# Mutating an antibody Fv against bacterial SdhE

The surface covered by this antibody Fv was a mostly helical face of the bacterial FAD assembly factor SdhE, where aromatic and aliphatic side chains lay among charged ones. All structures and binding outcomes here were computed, and none was measured.

Target sequence: MANRSKLQWLCRRGSLELDIILSRYLERCYDEAPAAEQFLFEALLDLPDTELQRFFIGGQDPIDGGILKIVRTIRSLSAITS

Starting design: VH: QVQLQESGPGLVKPSETLSLTCTVSGFSISDDKWHWVRQAPGKGLEWLGVIFPPGIADYNTPFTSRLTISVDTSKNQFSLKLSSVTAADTAVYYCARHDNEGNVHWGQGTLVTVSS VL: EIVLTQSPDFQSVTPKEKVTITCRASQSYYIPLHWYQQKPDQSPKLLIKHISYLASGIPSRFSGSGSGTDFTLTINSLEAEDAATYYCQQIFSGLWTFGQGTKLEIK

Folding the sequences together gives this model.
């Protein structure tokens, strides 16, 4: 499990909408997620803002199957709680 | 465009502390990830560590006991201290910016020689 | 803990040839691979992001591919200015790992 303060900083992106989406997952899901999902979230946070915008704002699926899995999980959180 | 400048002594005596500063121009240090990388003469790139602007640093495993990376947001600078140096620490030291677009911008590098 | 192993360590090449450099990760991760070029006495320069995306200003003769643990950098029709050392890199949680480098020289 990565340092919480580091993860919070890594969730800060170039747009308010991305900040909210990523921080919501971190606050609500990350600590109780399986280790494999935690790993995928950290991998997702290494991606550029333009890729994250494509996935969460533009509705485009990533090609990588592991990244796709975490993207779908985060999207479903927004659909349930928005 | 990106301006990163390494500065510090070019000669350091064995057992002393190597201290370098990277001065950042044209960008706020608060927005990106800031790295130190070194390259011994004729050798490959060796990642030393990263600092995230709230003051959170991560280090390459062999350096965890000797290396401190810090940031001074008021001066728009980040720094490296490597203690207990030996001749094996002779290298060109680079600072680098890793931005949120996946780009990496490098300083010019500064040679530090560890010798008596 | 990722280890990146490049092959070959050194290659002497003729202009206009196709050149392939490989990078093997010690473990299979969902982490994309990046490539850098470094000429003598210069800082490294980013060539390829995320396996296959050319960085800004990089000539189209450079391309990258791969998946799992095996990745390649290809130079289609080598130019004299491509003589340099090439490094692969992976990034995870802000941590950087470099391959040992591959030096290309022109015959």
């Amino acid at each position: 499990m990565a340092n919480r303060s580091k993860l919070q900083w890594l969730c800060r992106r170039g747009s308010l909408e991305l900040d909210i989406i990523l921080s919501r997952y971190l606050e609500r899901c990350y600590d109780e997620a399986p280790a494999a999902e935690q790993f995928l979230f950290e991998a997702l946070l290494d991606l550029p803002d333009t890729e994250l915008q494509r996935f969460f704002i533009g509705g485009q699926d990533p090609i990588d199957g592991g990244i796709l899995k975490i993207v779908r999980t985060i999207r479903s959180l927004s659909a349930i709680t928005s | 465009q990106v301006q990163l400048q390494e500065s510090g002594p070019g000669l350091v005596k064995p057992s002393e502390t190597l201290s370098l500063t990277c001065t950042v121009s044209g960008f706020s240090i608060s927005d990106d990830k800031w790295h130190w990388v070194r390259q011994a003469p004729g050798k490959g790139l060796e990642w030393l560590g990263v600092i995230f602007p709230p003051g959170i640093a991560d280090y390459n495993t062999p350096f965890t006991s000797r290396l401190t990376i810090s940031v001074d947001t008021s001066k728009n600078q980040f720094s490296l201290k490597l203690s207990s140096v030996t001749a094996a620490d002779t290298a060109v030291y680079y600072c680098a910016r890793h931005d949120n677009e996946g780009n990496v911008h490098w300083g010019q590098g500064t040679l530090v020689t560890v010798s008596s | 803990e990722i280890v990146l192993t490049q092959s070959p360590d050194f290659q002497s090449v003729t202009p206009k040839e196709k050149v392939t450099i490989t990078c093997r990760a010690s473990q299979s991760y969902y982490i994309p691979l990046h490539w850098y070029q470094q000429k003598p006495d210069q800082s490294p320069k980013l060539l390829i992001k995320h396996i296959s995306y050319l960085a800004s200003g990089i000539p189209s003769r450079f391309s990258g591919s791969g998946s799992g643990t095996d990745f390649t950098l290809t130079i289609n029709s080598l130019e004299a200015e491509d003589a340099a050392t090439y490094y692969c890199q992976q990034i995870f949680s802000g941590l950087w790992t470099f391959g040992q480098g591959t030096k290309l020289e022109i015959k």

Binder residues are marked HC (heavy chain) or LC (light chain), and residues without a prefix belong to SdhE. Numbering is sequential along each chain and follows no antibody scheme.

In the starting model, the HC loops gathered around K6 and W9, and HC N100 made a backbone hydrogen bond to D49. The LC covered F39, E42, A43 and D46. Each variant was made from, and compared with, the working design, meaning the best sequence up to that point.

## HC D58K and LC Y30F

The sequence containing HC D58K and LC Y30F was predicted to bind far more loosely and was dropped. HC D58 in CDR-H2 had formed a salt bridge with K6, while LC Y30 in CDR-L1 had rested against F39, L40, D64 and G66. The variant could not be placed reliably on SdhE. Putting a positive charge opposite K6 was a plausible cause, although the lost tyrosine hydroxyl could also have mattered.

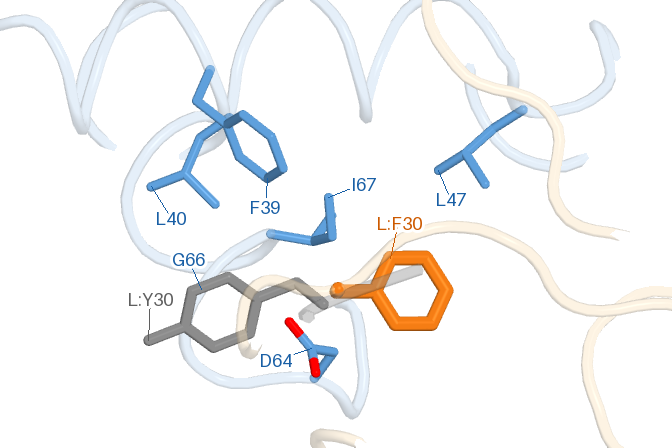
LC Y30F, with the old side chain in gray, the new one in orange, and target F39, L40, L47, D64, G66 and I67 in blue. Only one of the repeated predictions is pictured each time, with dashes for its possible hydrogen bonds; only those that persist from model to model count as bonds in the text.

## HC G102R and LC F92I

The modelled interaction suffered badly with HC G102R and LC F92I, so neither was kept. HC G102 in CDR-H3 had only grazed P48, whereas LC F92 in CDR-L3 had lain across F39, E42 and A43. No dependable binding geometry emerged. Arginine may have crowded the interface, or the branched isoleucine may have fitted the helix less well than a flat ring.

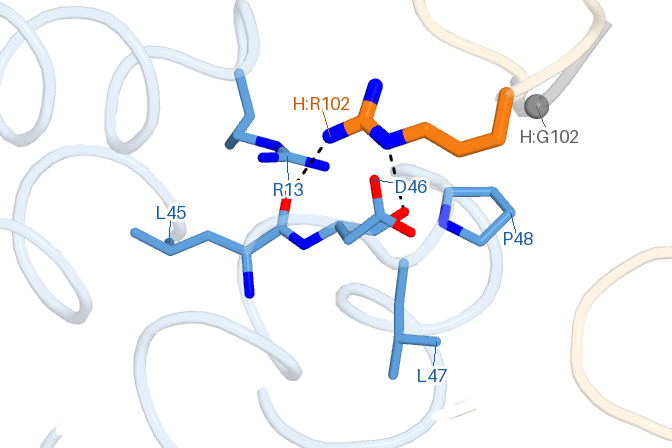
HC G102R with target R13, L45, D46, L47 and P48.

## HC P54Q and LC I91K

According to the model, HC P54Q with LC I91K likely diminished binding severely, and the pair was discarded. HC P54 in CDR-H2 had been in marginal contact with W9, as had LC I91 in CDR-L3 with D46. Those light contacts did not explain so large a loss, and the new complex was too uncertain to interpret. A loosened loop or a partly buried lysine were both possibilities.

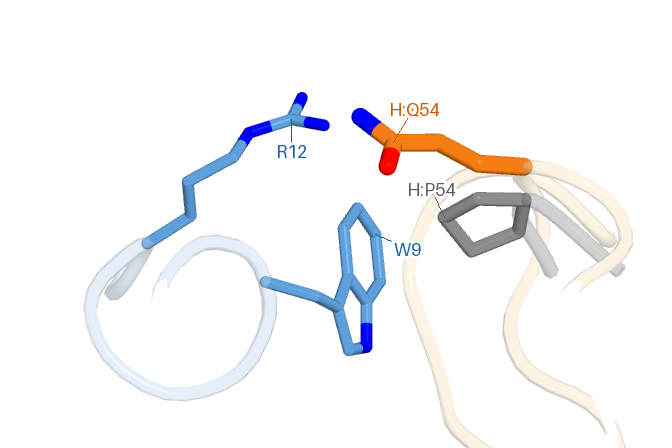
HC P54Q with target W9 and R12.

## LC S93E

LC S93E left the Fv a far weaker predicted binder, and serine stayed. This CDR-L3 residue had hydrogen-bonded to K6 and D46 through its backbone, and to K6 and E42 through its side chain. The glutamate variant gave no trustworthy placement. A longer, negatively charged side chain beside E42 and D46 probably cost more than any attraction to K6 could repay.

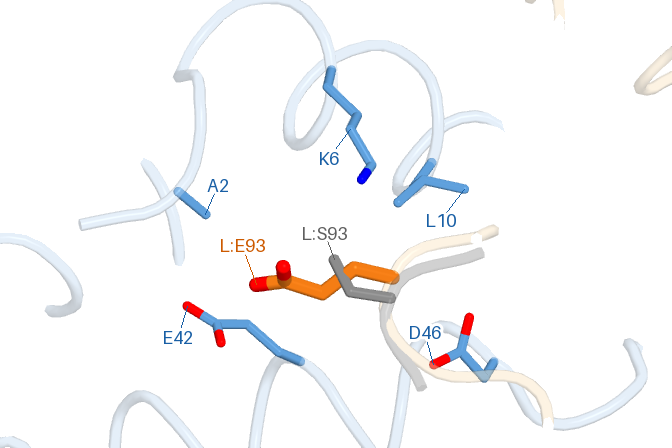
LC S93E with target A2, K6, L10, E42 and D46.

## HC F52Y and LC P32N

Predicted affinity increased following HC F52Y and LC P32N, and both entered the working design. HC F52 in CDR-H2 had packed against K6, W9 and L10, and tyrosine retained the first two contacts. In CDR-L1, LC P32 had made no consistent contact, while asparagine just reached D46. Nearby, LC Y30 gained packing against I67. Removing proline may have let that loop settle, or the new hydroxyl may have suited a partly exposed site, but the two effects were not separated.

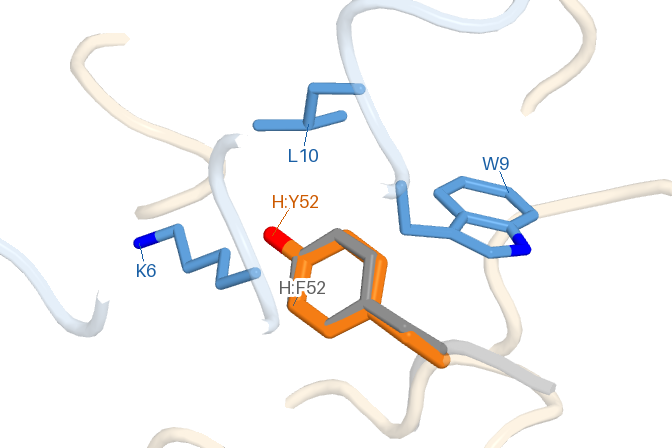
HC F52Y with target K6, W9 and L10.

## HC S30T

The sequence containing HC S30T bound with about the same computed tightness and was not adopted. Serine and threonine at this CDR-H1 position both only brushed W9, so the extra methyl group apparently had little to pack against.

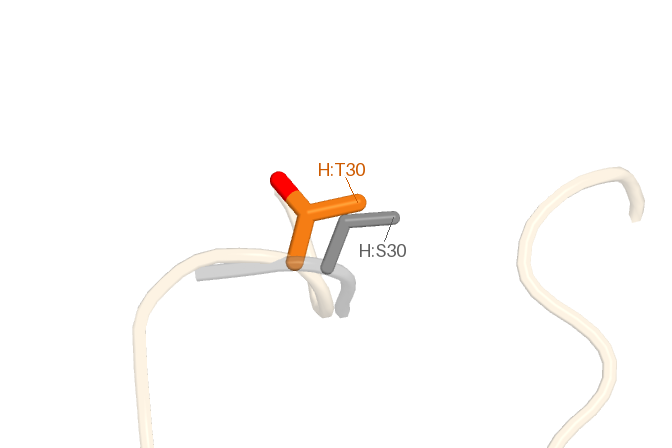
HC S30T, with no target residue close enough to be drawn.

## LC Y53N

The predicted interaction was essentially unaffected by LC Y53N, and tyrosine was retained. This CDR-L2 residue had skimmed E51 and R54. Asparagine made no lasting contact, while HC E101 gained packing against T50. The ring seemed to contribute little at this edge of the interface.

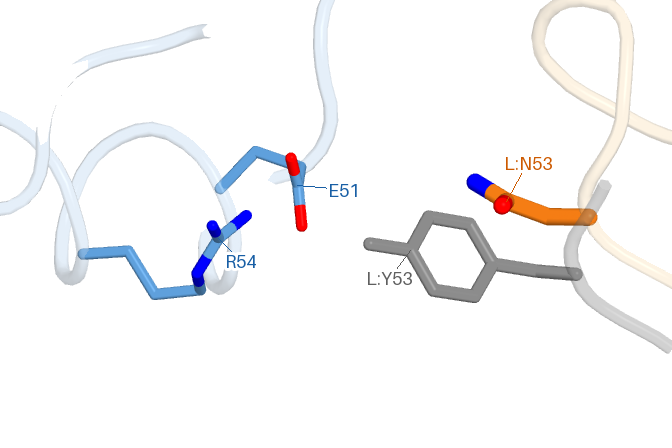
LC Y53N with target E51 and R54.

## HC I56N and HC N100L

Going by the model, HC I56N with HC N100L likely diminished binding, and both were set aside. In CDR-H2, HC I56 had packed against S5 and K6, which asparagine exchanged for a hydrogen bond to S5. In CDR-H3, HC L100 kept the backbone bond to D49 and added packing against R13. An exposed hydrogen bond competes with water and may have been a poor substitute for packing, though leucine could equally have been unsuited to its charged surroundings.

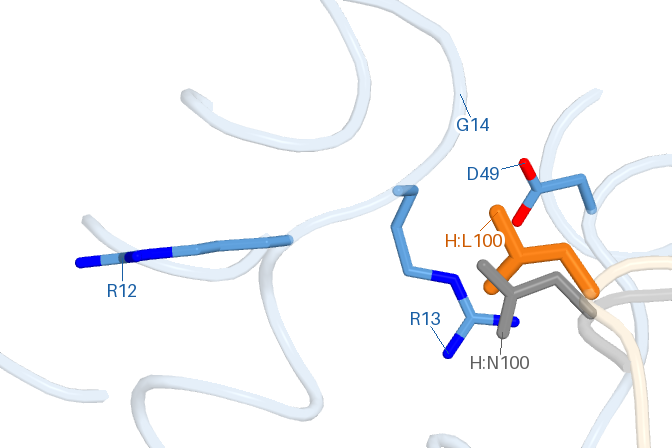
HC N100L with target R12, R13, G14 and D49.

## HC E101D and LC I91T

HC E101D and LC I91T left the Fv an equally good binder in the prediction, and the working design stood. HC E101 in CDR-H3 had hydrogen-bonded to T50 while sitting near the like-charged D49. Aspartate lost the bond without escaping that charge. LC T91 touched D46 as lightly as isoleucine had. Elsewhere, HC Y52 gained packing against L10, HC D58 did so against K6, and LC N32 bonded to the A43 backbone, perhaps offsetting the loss.

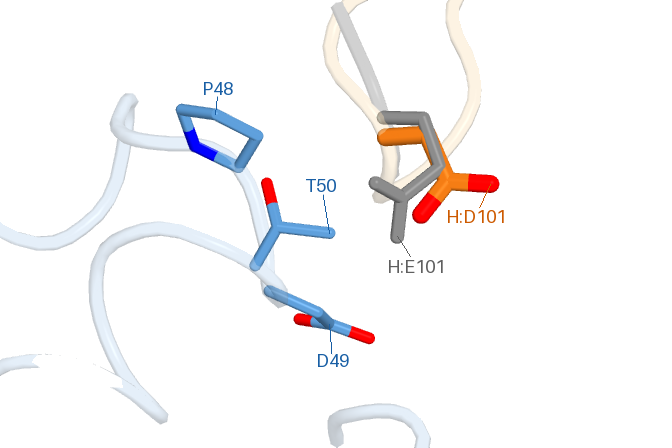
HC E101D with target P48, D49 and T50.

## HC P54M and LC S93N

Computed affinity was maintained following HC P54M and LC S93N, which were not carried forward. Methionine lay against W9, as HC P54 did in the working design. LC N93 kept the backbone bond to D46 but lost serine's contacts with K6 and E42, and LC F92 also came away from E42. New packing of HC I56 against N3 and LC Y53 against E51 may have compensated. In this combination, serine's full network appeared dispensable.

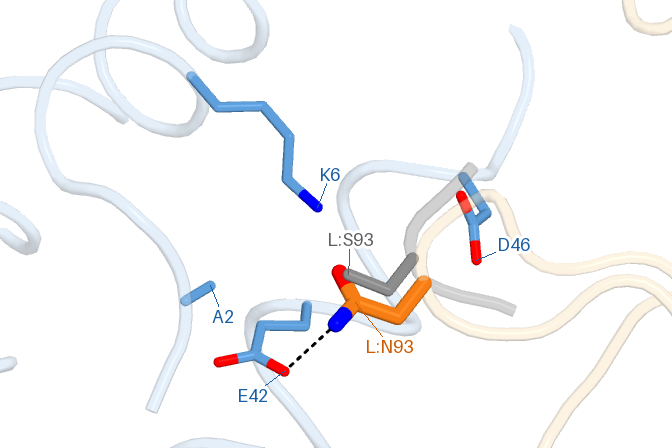
LC S93N with target A2, K6, E42 and D46.

## HC D32G and HC K33N

The sequence containing HC D32G and HC K33N was predicted to bind more tightly and became the working design. In CDR-H1, HC position 32 stayed at the fringe of W9, while HC position 33 switched from packing against that tryptophan to hydrogen-bonding with it. LC H50 lost its contact with P48. A short amide can accept a bond from the indole NH, which offered a reasonable explanation, although glycine may also have helped the loop adjust.

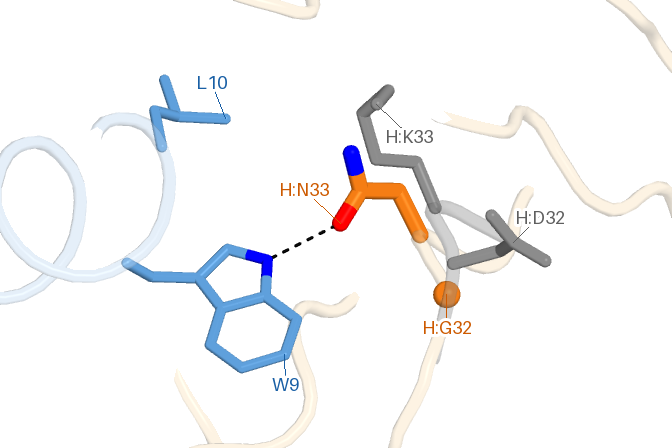
HC K33N and HC D32G with target W9 and L10.

## HC G102Y and LC S93A

The modelled interaction suffered with HC G102Y and LC S93A, and the pair was rejected. HC G102 had grazed P48, but tyrosine found no stable partner. LC A93 preserved the backbone bonds to K6 and D46 while losing the hydroxyl's bonds and the packing against E42. Gains elsewhere (HC E101 and LC N32 bonding to the backbones of D49 and D46, and LC Y30 meeting L40) did not make up the difference. Since the LC S93N variant had tolerated similar losses, the bulky tyrosine may have shared the blame.

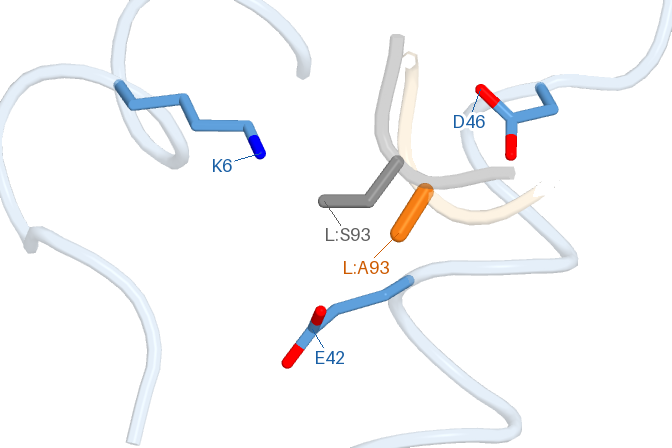
LC S93A with target K6, E42 and D46.

## LC N32F and LC Y53F

From what the model said, LC N32F with LC Y53F likely had no real effect on binding, and neither was kept. LC F32 packed against D46, L47 and P48, where asparagine had only brushed the first two. LC F53 gave up the packing that tyrosine by then made against E51. LC Y30 reached L40 and LC H50 regained P48, but LC I91 and LC S93 lost packing against D46 and E42, respectively. The extra bulk seemed merely to redistribute contact.

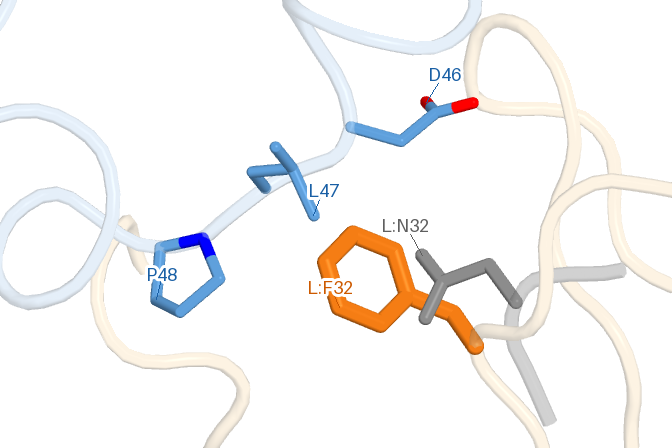
LC N32F with target D46, L47 and P48.

## HC N33V

HC N33V left the Fv a weaker predicted binder, so asparagine remained. Valine replaced the hydrogen bond to W9 with nonpolar packing. HC Y52 picked up L10, LC I31 picked up L47, HC I56 traded K6 for N3, and LC I91 lost its packing against D46. As a single mutation, this supported the inference that W9 preferred a hydrogen-bonding partner here, since lysine and valine had both only leaned on it.

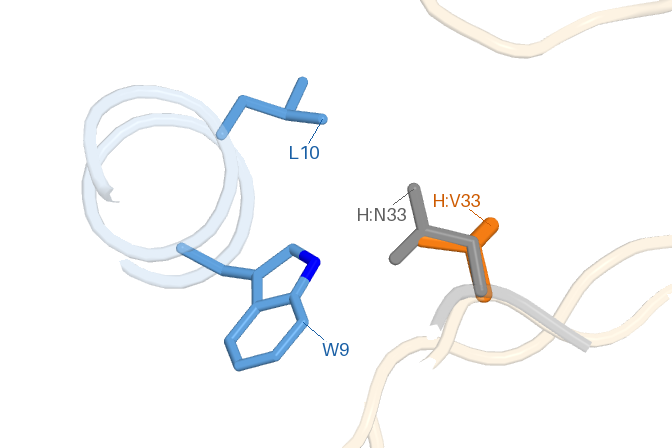
HC N33V with target W9 and L10.

## LC F92H

Relative to the working design, predicted affinity increased following LC F92H, and the mutation was carried forward. Histidine covered F39, E42 and A43 just as phenylalanine had, so the contacts did not explain the gain. Possibly a smaller, more polar ring was better suited to the neighboring E42 carboxylate while still offering F39 a flat face.

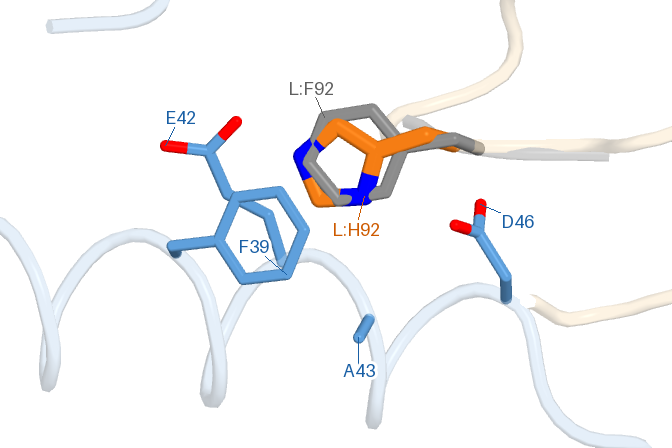
LC F92H with target F39, E42, A43 and D46.

## HC E101M

The sequence containing HC E101M was expected to bind about as tightly as the working design and was not taken up. Methionine removed the negative charge near D49 and replaced the hydrogen bond to T50 with packing. Relief of repulsion and loss of the bond may have roughly cancelled.

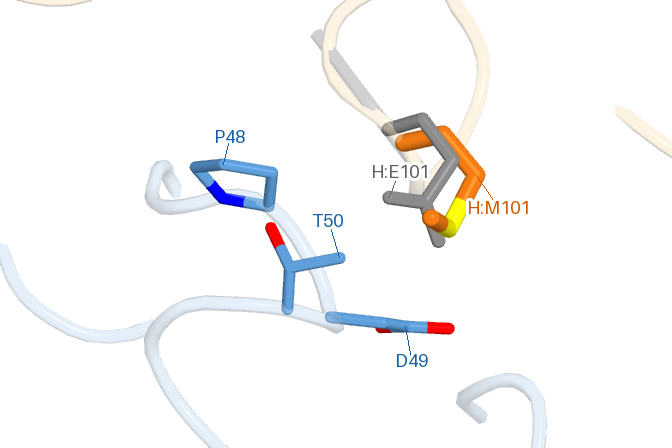
HC E101M with target P48, D49 and T50.

## LC I91K and LC S93L

The predicted interaction suffered heavily with LC I91K and LC S93L, and both were dropped. LC I91 had packed against D46, whereas lysine hardly reached it and formed no salt bridge. LC L93 kept the backbone bonds and packed against A2, K6, L7, L10 and E42, but lacked serine's side-chain bonds. HC N100 also gained packing against D49, and LC H92 bonded to E42. Despite these additions, leucine may have shielded charged groups from water, or lysine may have disturbed CDR-L3. Both variants containing LC I91K fared very poorly, although neither isolated it.

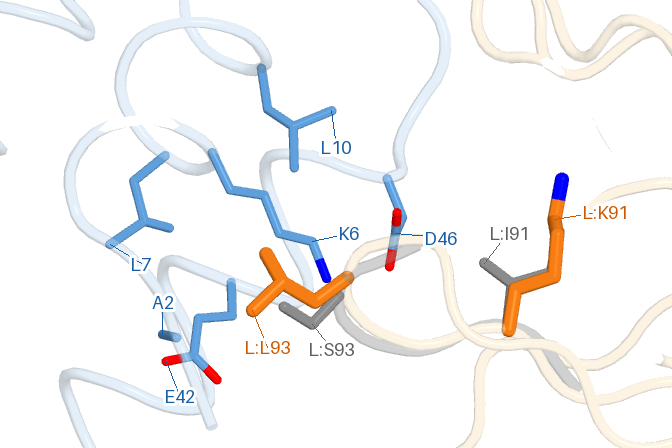
LC S93L and LC I91K with target A2, K6, L7, L10, E42 and D46.

## The resulting design

The best design overall combined HC D32G, HC K33N, HC F52Y, LC P32N and LC F92H, and its predicted binding was far better than that of the start.

Final design: VH: QVQLQESGPGLVKPSETLSLTCTVSGFSISDGNWHWVRQAPGKGLEWLGVIYPPGIADYNTPFTSRLTISVDTSKNQFSLKLSSVTAADTAVYYCARHDNEGNVHWGQGTLVTVSS VL: EIVLTQSPDFQSVTPKEKVTITCRASQSYYINLHWYQQKPDQSPKLLIKHISYLASGIPSRFSGSGSGTDFTLTINSLEAEDAATYYCQQIHSGLWTFGQGTKLEIK

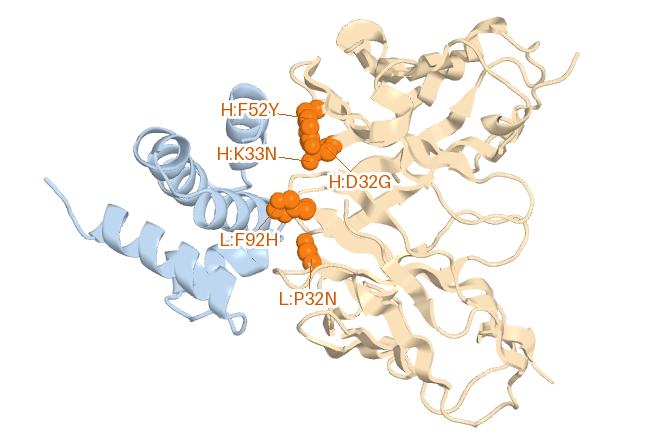
The whole final complex, with SdhE in pale blue, the binder in pale orange, and side chains that differ from the start as orange spheres.

## What SdhE wanted from a binder

Around K6 and W9, the predictions favored a small hydrogen-bonding amide at HC 33 next to glycine at HC 32, with an aromatic ring at HC 52. The best design also kept nonpolar packing from HC P53, HC P54 and HC I56, and an acid at HC 58 to pair with K6. HC N100 bonded to the backbones of R12 and D49.

Along the helix from F39 to D46, they favored histidine over phenylalanine at LC 92, an uncharged residue at LC 91, and a small, neutral, polar one at LC 93. The backbones of LC S93 and LC G94 held D46, while LC Y29 and LC Y30 covered F39, A43, D64 and I67. The substitutions tried at HC 30, HC 101 and LC 53 made little difference.

The clearest things to avoid were glutamate at LC 93 and valine in place of the amide at HC 33. Paired mutations also argued, less directly, against lysine at HC 58 or LC 91 and bulky side chains at HC 102. Extra hydrophobic contact did not reliably improve predicted binding, and the model appeared to favor side chains whose polarity matched the patch of SdhE they covered.